# Lab notebook: a minibinder for the anaerobic ribonucleotide reductase activator

Target, anaerobic ribonucleoside-triphosphate reductase-activating protein (possibly one domain of it): MKLRIHQFIPFTRVEGPGNRACLQVQGCPIHCPGCAVPFTWSTKGGFDVEVDELFQQIIDGPDIEGITFLGGEPFEQAGALAELGGRLKAEGLSVMTFSGYVLENIQAADRDDWNALLGVTDLLIDGPFVRERRDLSRPWVGSANQRYHFLTERYAHLKDVLTNTPNRLEINIKPDGRVFANGMATVEDMEALFKDLIR

Starting minibinder, 83 residues: QGFFISFEFKFDNLKKMFKNVNPEFIDIKETFEKTGDYAKFFELLIKKVGLEAEISKENDTLRIILDKEQKEILKEALEKFKK

Structure prediction before any mutation:
Amino acid sequence: MKLRIHQFIPFTRVEGPGNRACLQVQGCPIHCPGCAVPFTWSTKGGFDVEVDELFQQIIDGPDIEGITFLGGEPFEQAGALAELGGRLKAEGLSVMTFSGYVLENIQAADRDDWNALLGVTDLLIDGPFVRERRDLSRPWVGSANQRYHFLTERYAHLKDVLTNTPNRLEINIKPDGRVFANGMATVEDMEALFKDLIR
Amino acid sequence: QGFFISFEFKFDNLKKMFKNVNPEFIDIKETFEKTGDYAKFFELLIKKVGLEAEISKENDTLRIILDKEQKEILKEALEKFKK
């Protein structure tokens, strides 16, 4: 079973609670105005990877507490993500899922693959990015319409502390000058920060 | 403007940054000239300006975690480095 992905991040601290692996999927039909990652929209971008390979990389990788599914639109690859997430949960890892769709519409669709992905998800963040409602005061979300759904008890304790959890940017700099950045910033913010170091 | 990023890039030609270095940071410039180590450059810069960010190293990779205010402090440090 294959996933089309933009990027796999084996360890991060800024894409959900605790230490997480993060899987940025490729392909999104929603195309929210102002999306920070429009390069994940096309179903022809990114690359294919086997679910078995990702599972093994995660299990053999750094100590983490869970995985975050984001990127393009995770529900467009829900069957494969449900398989990966279900296997990771059997190993004791949590699952956090982002979606530009809203939970009520996901449930109303009553698709077996969408229900399967919901069924393995501990924390769902739903809702499209709405540029006119931009609000970076809450963790992991960019606009006021986006919601947190604690689908299991795993993260229910976070309900009362979310407003005290700042949005953050993680930057990894190698000695040879390669940089990987993820989290809450814009491309424009990164360009302004590093403008004299790039090119 | 979006709210999330994920991308890779490589620092390239530093001639502009090192053309007229603020004397306060000359030791950092000299260390980079000897080592070519960008992770070390940022580690020393962050320590020099007292930026209270979460930093760590794993396999010589420098990991920096920044909130909104700390991003601005790092930007200001880079601007102060050059005259």

The site on the target was a sheet edge with a helix beside it. One target strand ran from Gly177 to Asn182 and another from Leu169 to Lys174. The helix, from Val187 to Ile198, offered Met190, Leu193, Phe194 and Leu197 as a greasy face. Charged residues ringed this surface: Arg13, Glu15, Glu170, Arg178 and Asp196.

The starting binder laid its first strand along the target's 177–183 stretch and its third strand along 169–173, mostly through backbone hydrogen bonds. Binder Phe7, Phe9, Phe11 and Phe42 pointed at the greasy surface, and the binder's last helix lay near the target's helix. Every structure and every binding outcome below was computed from modelled complexes; none was measured.

## 1. Phe4Gly, Ser6Asp, Glu8Phe

The first design combined the replacements Phe4Gly, Ser6Asp and Glu8Phe, all on the binder's first strand. No real change in affinity was predicted, so the starting binder remained the parent. Phe4 had packed against the target's Glu15 and Leu70; Gly4 made only marginal contact. Ser6 had hydrogen-bonded to the target's Gln24, whereas Asp6 formed a salt bridge with its Arg178. Phe8 lay against Gly177 and Arg178 instead of Phe180. The binder also shifted in the model, and Phe3 lost its contacts with the target's Phe129, Gly142 and Met184. The new charge pair may have offset the lost packing.

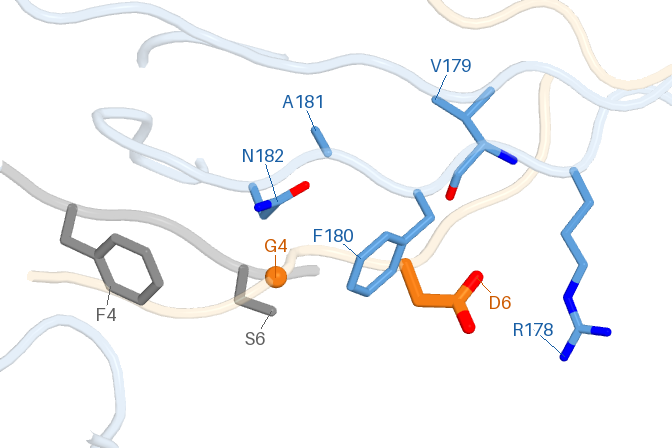
Phe4Gly and Ser6Asp, with the old side chains in gray, the new ones in orange, and target residues Arg178, Val179, Phe180, Ala181 and Asn182 in blue. These views use one predicted model apiece and draw its polar contacts as dashes; only those that persist from model to model count as bonds in the text.

## 2. Phe7Trp, Phe11Leu, Leu66Tyr

This design carried Phe7Trp on the first strand, Phe11Leu at the start of the first helix and Leu66Tyr on the third strand. It was a poorer predicted binder than the parent, which was kept. Trp7 held its backbone bond with the target's Ala181 and its packing on Met190, and added Val187. Tyr66 also kept its backbone bond, to Leu169, and packed on Leu169 and Ile171. Leu11 still touched Gly177, Val179, Phe194 and Leu197 but no longer reached Ile173, and binder Phe42 lost Phe194. The smaller side chain at position 11 may have filled the greasy surface less well, though the three replacements were not separated.

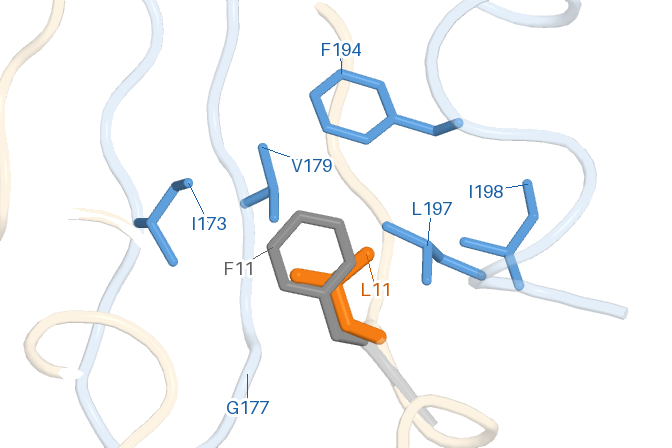
Phe11Leu beside target residues Ile173, Gly177, Val179, Phe194, Leu197 and Ile198.

## 3. Ala39Gly, Arg63Lys

Ala39Gly, on the binder's third helix, was paired with Arg63Lys on its third strand. The pair was expected to reduce affinity, and the parent stayed in place. Ala39 had packed on the target's Pro175, a contact that Gly39 all but gave up. Arg63 had formed a salt bridge with Glu170, hydrogen-bonded to Asn172 and packed on Phe11. Lys63 kept the salt bridge but lost the hydrogen bond and the contact with Phe11. Keeping the charge was perhaps not enough to replace arginine's larger, more polar end, but the glycine may have contributed too.

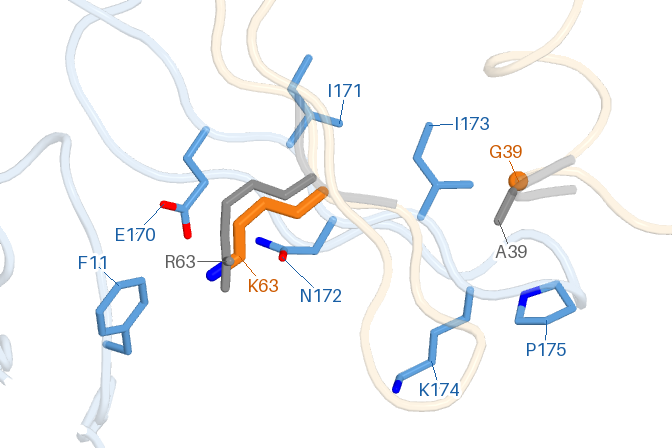
Arg63Lys and Ala39Gly near target residues Phe11, Glu170, Ile171, Asn172, Ile173, Lys174 and Pro175.

## 4. Glu8Asp, Lys68Gln, Lys71Met

Here Glu8Asp on the first strand was joined by Lys68Gln and Lys71Met in and around the last helix. Together they were expected to enhance affinity, and the design became the new parent with all three replacements. Asp8 reached the target's Phe180 less well than Glu8 had. Gln68 sat at the margin, near Asn167 and Asp189, where Lys68 had made no steady contact. Met71 still packed on Leu169 but gave up the lysine's hydrogen bond to the backbone of Met184. These contacts do not clearly account for the gain, and no one replacement can be credited with it.

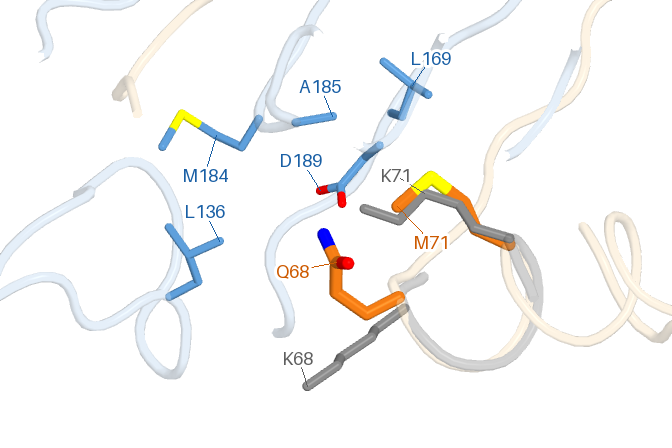
Lys71Met and Lys68Gln, shown with target residues Leu136, Leu169, Met184, Ala185 and Asp189.

## 5. Asn13Ser, Lys16Ser, Lys75Tyr

Two replacements, Asn13Ser and Lys16Ser, fell on the first helix, and a third, Lys75Tyr, on the last. The design was predicted to bind about as well as the parent, which was retained. Asn13 had hydrogen-bonded to the backbone of the target's Asp196 and packed on Leu197; Ser13 hardly met either. Lys16 had sat near Arg199, a residue of like charge, while Ser16 hydrogen-bonded to the backbone of Asp196. Tyr75 packed on Leu193 as well as Ala192. The hydrogen bond gained at position 16 may have made up for the one lost at 13.

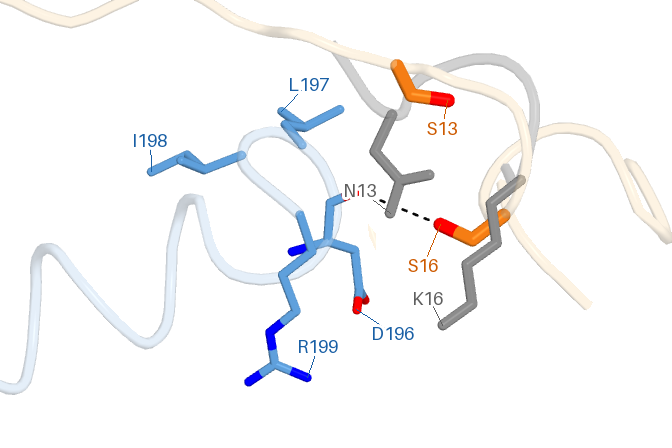
Asn13Ser and Lys16Ser with target residues Asp196, Leu197, Ile198 and Arg199.

## 6. Gly2Tyr, Ser6Glu

Gly2Tyr, near the binder's N-terminus, was tested with Ser6Glu on the first strand. This was a better predicted binder, and both replacements were carried forward in a new parent. Gly2 had only grazed the target, whereas Tyr2 packed on its Phe98. Ser6 had hydrogen-bonded to the target's Gln7 and Gln24; Glu6 bonded to His6 and Gln7 and kept its contact with Phe180. A plausible reason is that position 2 now had a side chain able to pack, but the share due to Glu6 is unknown.

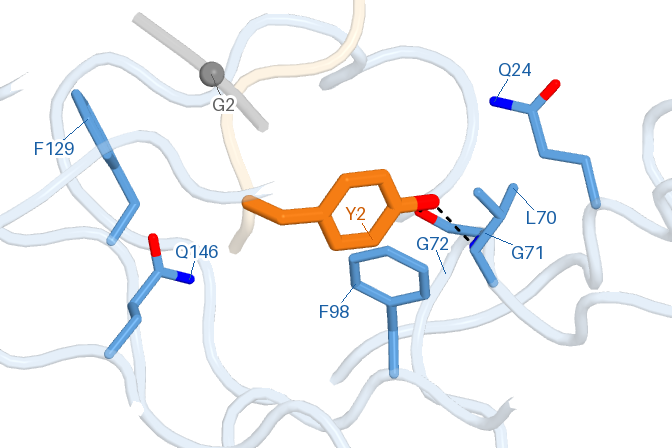
Gly2Tyr near target residues Gln24, Leu70, Gly71, Gly72, Phe98, Phe129 and Gln146.

## 7. Tyr2Ser, Phe3Ile, Tyr38Phe

Position 2 changed again, by Tyr2Ser, alongside Phe3Ile next to it and Tyr38Phe at the start of the third helix. The set was expected to enhance affinity and became the parent. Ser2 exchanged the contact with the target's Phe98 for a hydrogen bond to Glu15 and packing on Gly183. Ile3 left Phe129, packed on Leu169, Ala185 and Thr186, and formed a backbone bond with Gly183. Phe38 kept its backbone bond with Pro175. Binder Phe4, itself unchanged, gained contacts with Ile9, Cys22 and Phe180, while Asp8 lost a salt bridge with Arg178. The extra greasy packing by Ile3 and Phe4 may explain the gain, though the replacements were not tested apart.

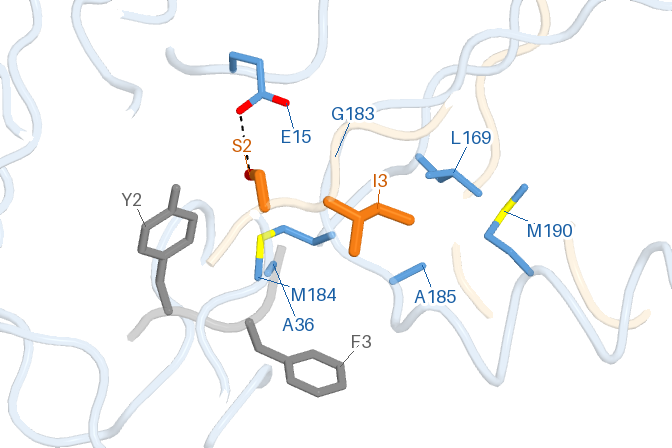
Phe3Ile and Tyr2Ser with target residues Glu15, Ala36, Leu169, Gly183, Met184, Ala185 and Met190.

## 8. Glu6Asp, Phe42Leu, Arg63Glu

This design held Glu6Asp on the first strand, Phe42Leu on the third helix and Arg63Glu on the third strand. It was a far poorer predicted binder, and the parent was unchanged. Asp6 gained a salt bridge with the target's Arg178. Leu42 kept Ile173 but lost Phe194 and Leu197. Arg63 had paired with Glu170; Glu63 faced that same acid with like charge, though it found a new partner in Arg13. The repulsion at Glu170 is a likely contributor, but the smaller Leu42 may have added to the loss.

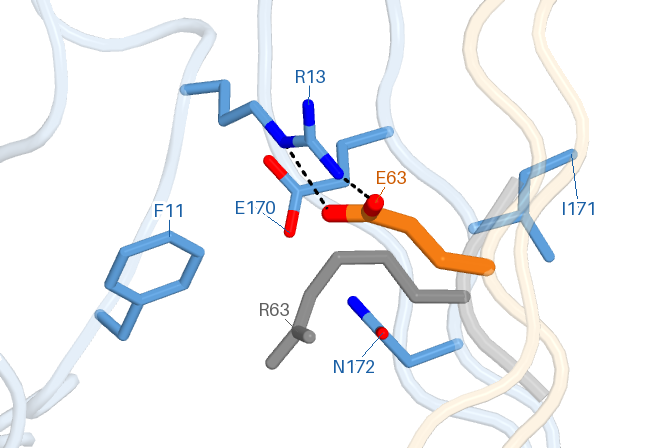
Arg63Glu beside target residues Phe11, Arg13, Glu170, Ile171 and Asn172.

## 9. Phe42Val, Leu62Asp

Phe42Val on the third helix was combined with Leu62Asp on the third strand. A large drop in affinity was predicted, and the parent was kept. Phe42 had packed on the target's Ile173, Phe194 and Leu197; Val42 made no steady contact at all. Asp62 retained the backbone bond with Ile173. Valine was probably too small to cover the surface that phenylalanine had filled, although a charge at position 62 may also have been costly.

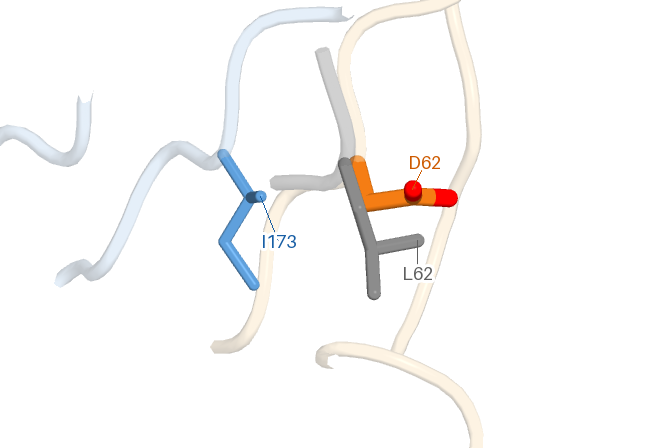
Leu62Asp and target residue Ile173.

## 10. Asp60Glu, Leu78Phe, Glu79Gln

The replacements were Asp60Glu in a loop, with Leu78Phe and Glu79Gln on the last helix. Predicted affinity was essentially unchanged, so the parent stood. Glu60 still packed on the target's Pro175. Phe78 moved from Phe194 to Leu197, one greasy neighbour for another. Gln79 removed a like charge close to Asp196 but made no steady contact of its own. The exchanges were modest, which fits the flat result.

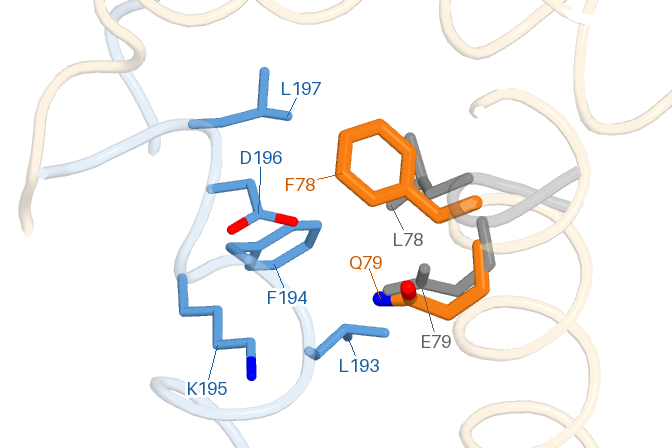
Leu78Phe and Glu79Gln near target residues Leu193, Phe194, Lys195, Asp196 and Leu197.

## 11. Gln68Glu, Lys75Ala

Gln68Glu, just before the last helix's main contacts, was tried with Lys75Ala further along it. The design was predicted to be level with the parent, which was not replaced. Glu68 stayed at the margin near the target's Asn167, and Ala75 grazed Leu193 much as Lys75 had. Neither position made firm contact before or after, so little was at stake.

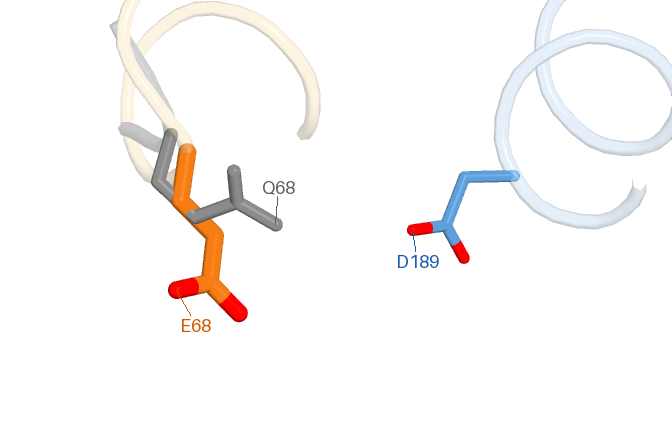
Gln68Glu near target residue Asp189.

## 12. Glu54Lys, Ile64Leu

Glu54Lys reversed a charge on the binder's second strand, and Ile64Leu altered a side chain on the third. The combination was expected to reduce affinity, and the parent was retained. Glu54 had formed salt bridges with the target's Arg13 and Arg168. Lys54 placed a like charge near Arg13 instead. Leu64 kept the backbone bond with Ile171. The lost charge pairing is the likelier cause, but Ile64Leu cannot be ruled out.

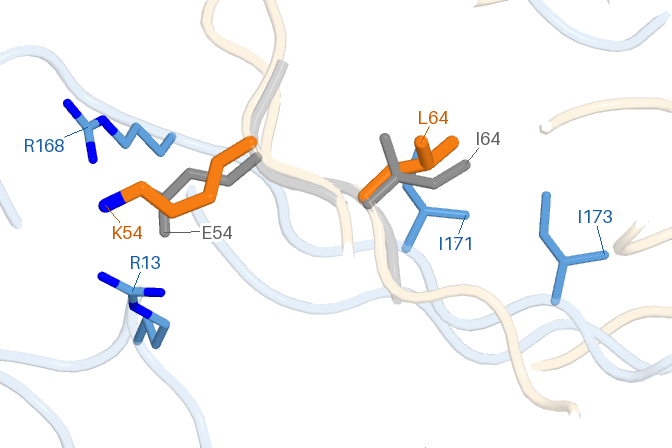
Ile64Leu and Glu54Lys with target residues Arg13, Arg168, Ile171 and Ile173.

## 13. Phe7Trp, Gln68Arg

Phe7Trp returned, this time in the newer parent and together with Gln68Arg. No meaningful change in affinity was predicted, and the parent stayed. Trp7 kept its backbone bond with the target's Val179 and its packing on Met190, Phe194 and Ile198, adding Glu191 but losing the side-chain contact with Val179. Arg68 remained marginal. One large aromatic ring seems to have stood in for another.

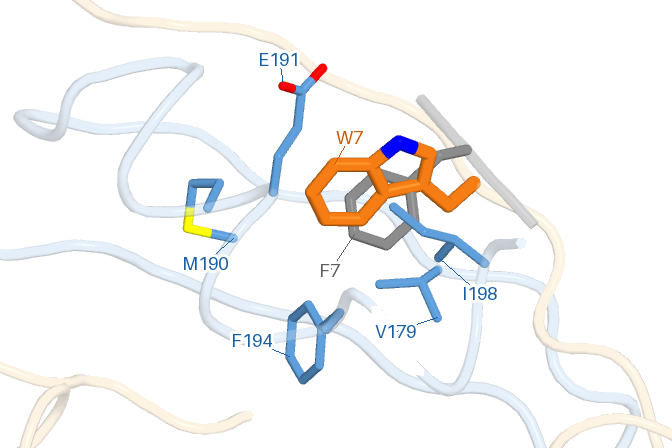
Phe7Trp among target residues Val179, Met190, Glu191, Phe194 and Ile198.

## 14. Phe38Arg, Ala39Phe

Neighbouring positions on the third helix changed through Phe38Arg and Ala39Phe. The result was a poorer predicted binder, and the parent was kept. Phe38 had packed on the target's Asp176 and Gly177 and formed a backbone bond with Pro175; Arg38 lost that bond and made only slight contact. Phe39 packed on Ile173, Lys174 and Pro175, slightly more than Ala39 had. Elsewhere, binder Phe7 lost Met190 and Phe9 lost Phe194. The bulkier residue at 39 may have disturbed the fit, but the effects of the two replacements cannot be separated.

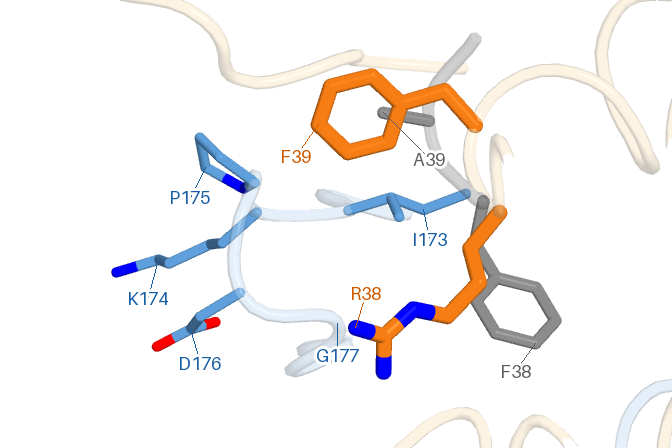
Ala39Phe and Phe38Arg near target residues Ile173, Lys174, Pro175, Asp176 and Gly177.

## 15. Phe4Ile, Ile5Asn, Ile64Val

This design put Phe4Ile and Ile5Asn on the first strand and Ile64Val on the third. It was expected to reduce affinity greatly, leaving the parent in place. Phe4 had packed among the target's Ile9, Cys22, Val37, Leu70 and Phe180; Ile4 lost all of these and touched Phe98, Gly183 and Met184 instead. Asn5 hydrogen-bonded to the backbone of Ala185 but no longer packed on Met190. Val64 kept its backbone bond with Ile171. The loss of greasy packing along the first strand probably mattered most.

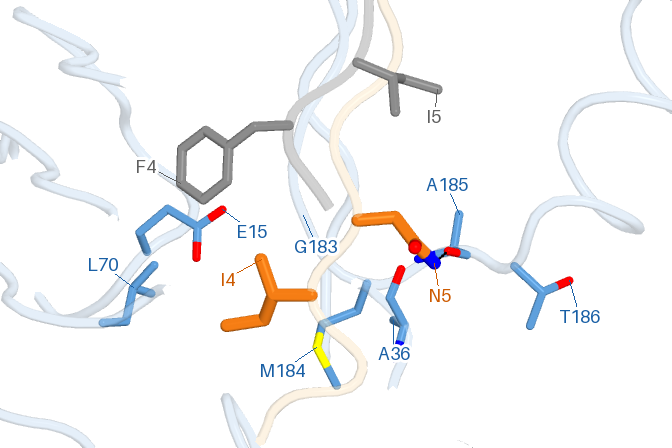
Phe4Ile and Ile5Asn with target residues Glu15, Ala36, Leu70, Gly183, Met184, Ala185 and Thr186.

## 16. Ala39Asn, Leu62Ala, Met71Arg

The replacements were Ala39Asn on the third helix, Leu62Ala on the third strand and Met71Arg on the last helix. Predicted affinity held steady, and the parent was not displaced. Asn39 kept the target's Ile173 and Pro175 and added Lys174. Ala62 preserved the backbone bond with Ile173. Arg71 still packed on Leu169 and also met Leu193. With the main contacts preserved, a flat result is unsurprising.

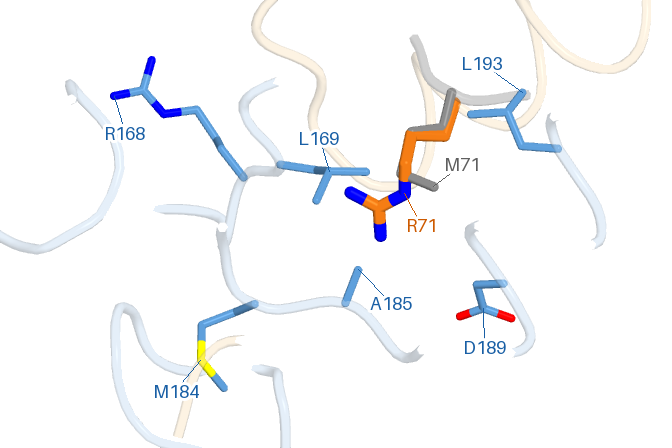
Met71Arg near target residues Arg168, Leu169, Met184, Ala185, Asp189 and Leu193.

## The best design

The best predicted binder was the parent set in design 7, expected to bind far more strongly than the starting binder. It differed by Gly2Ser, Phe3Ile, Ser6Glu, Glu8Asp, Tyr38Phe, Lys68Gln and Lys71Met.

Final sequence: QSIFIEFDFKFDNLKKMFKNVNPEFIDIKETFEKTGDFAKFFELLIKKVGLEAEISKENDTLRIILDQEQMEILKEALEKFKK

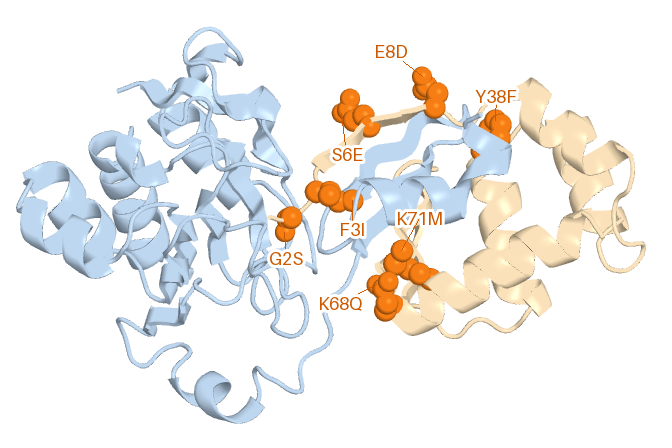
The whole final complex, with the target in pale blue, the binder in pale orange and the side chains that differ from the start as orange spheres.

## What this target wants from a binder

The predictions favor two binder strands paired with the target's strands, with greasy side chains covering the surface between them and the helix. Most replacements were tested in company, so these lessons describe positions more safely than single causes.

Position 42 favors phenylalanine: leucine and valine both appeared in much poorer predicted designs and lost contact with the target's Phe194 and Leu197. In the final pose, Phe4 and Ile5 also belong to the greasy core, and changing both together went badly. Position 7 tolerates either large aromatic, since tryptophan was neutral in the later parent.

Charge should answer charge. Position 63 favors arginine opposite the target's Glu170; lysine came with a loss and glutamate with a larger one. Position 54 favors an acid facing Arg13 and Arg168. Like charges at these two places are best avoided.

Position 39 suits alanine or asparagine, while glycine and phenylalanine both accompanied losses. Position 38 favors an aromatic over arginine. Position 62 accepted alanine, but aspartate is a risk.

Positions 60, 68, 75, 78 and 79 tolerated the changes tried, and position 71 accepted arginine as well as methionine. These are places to adjust other properties, with little predicted effect on binding.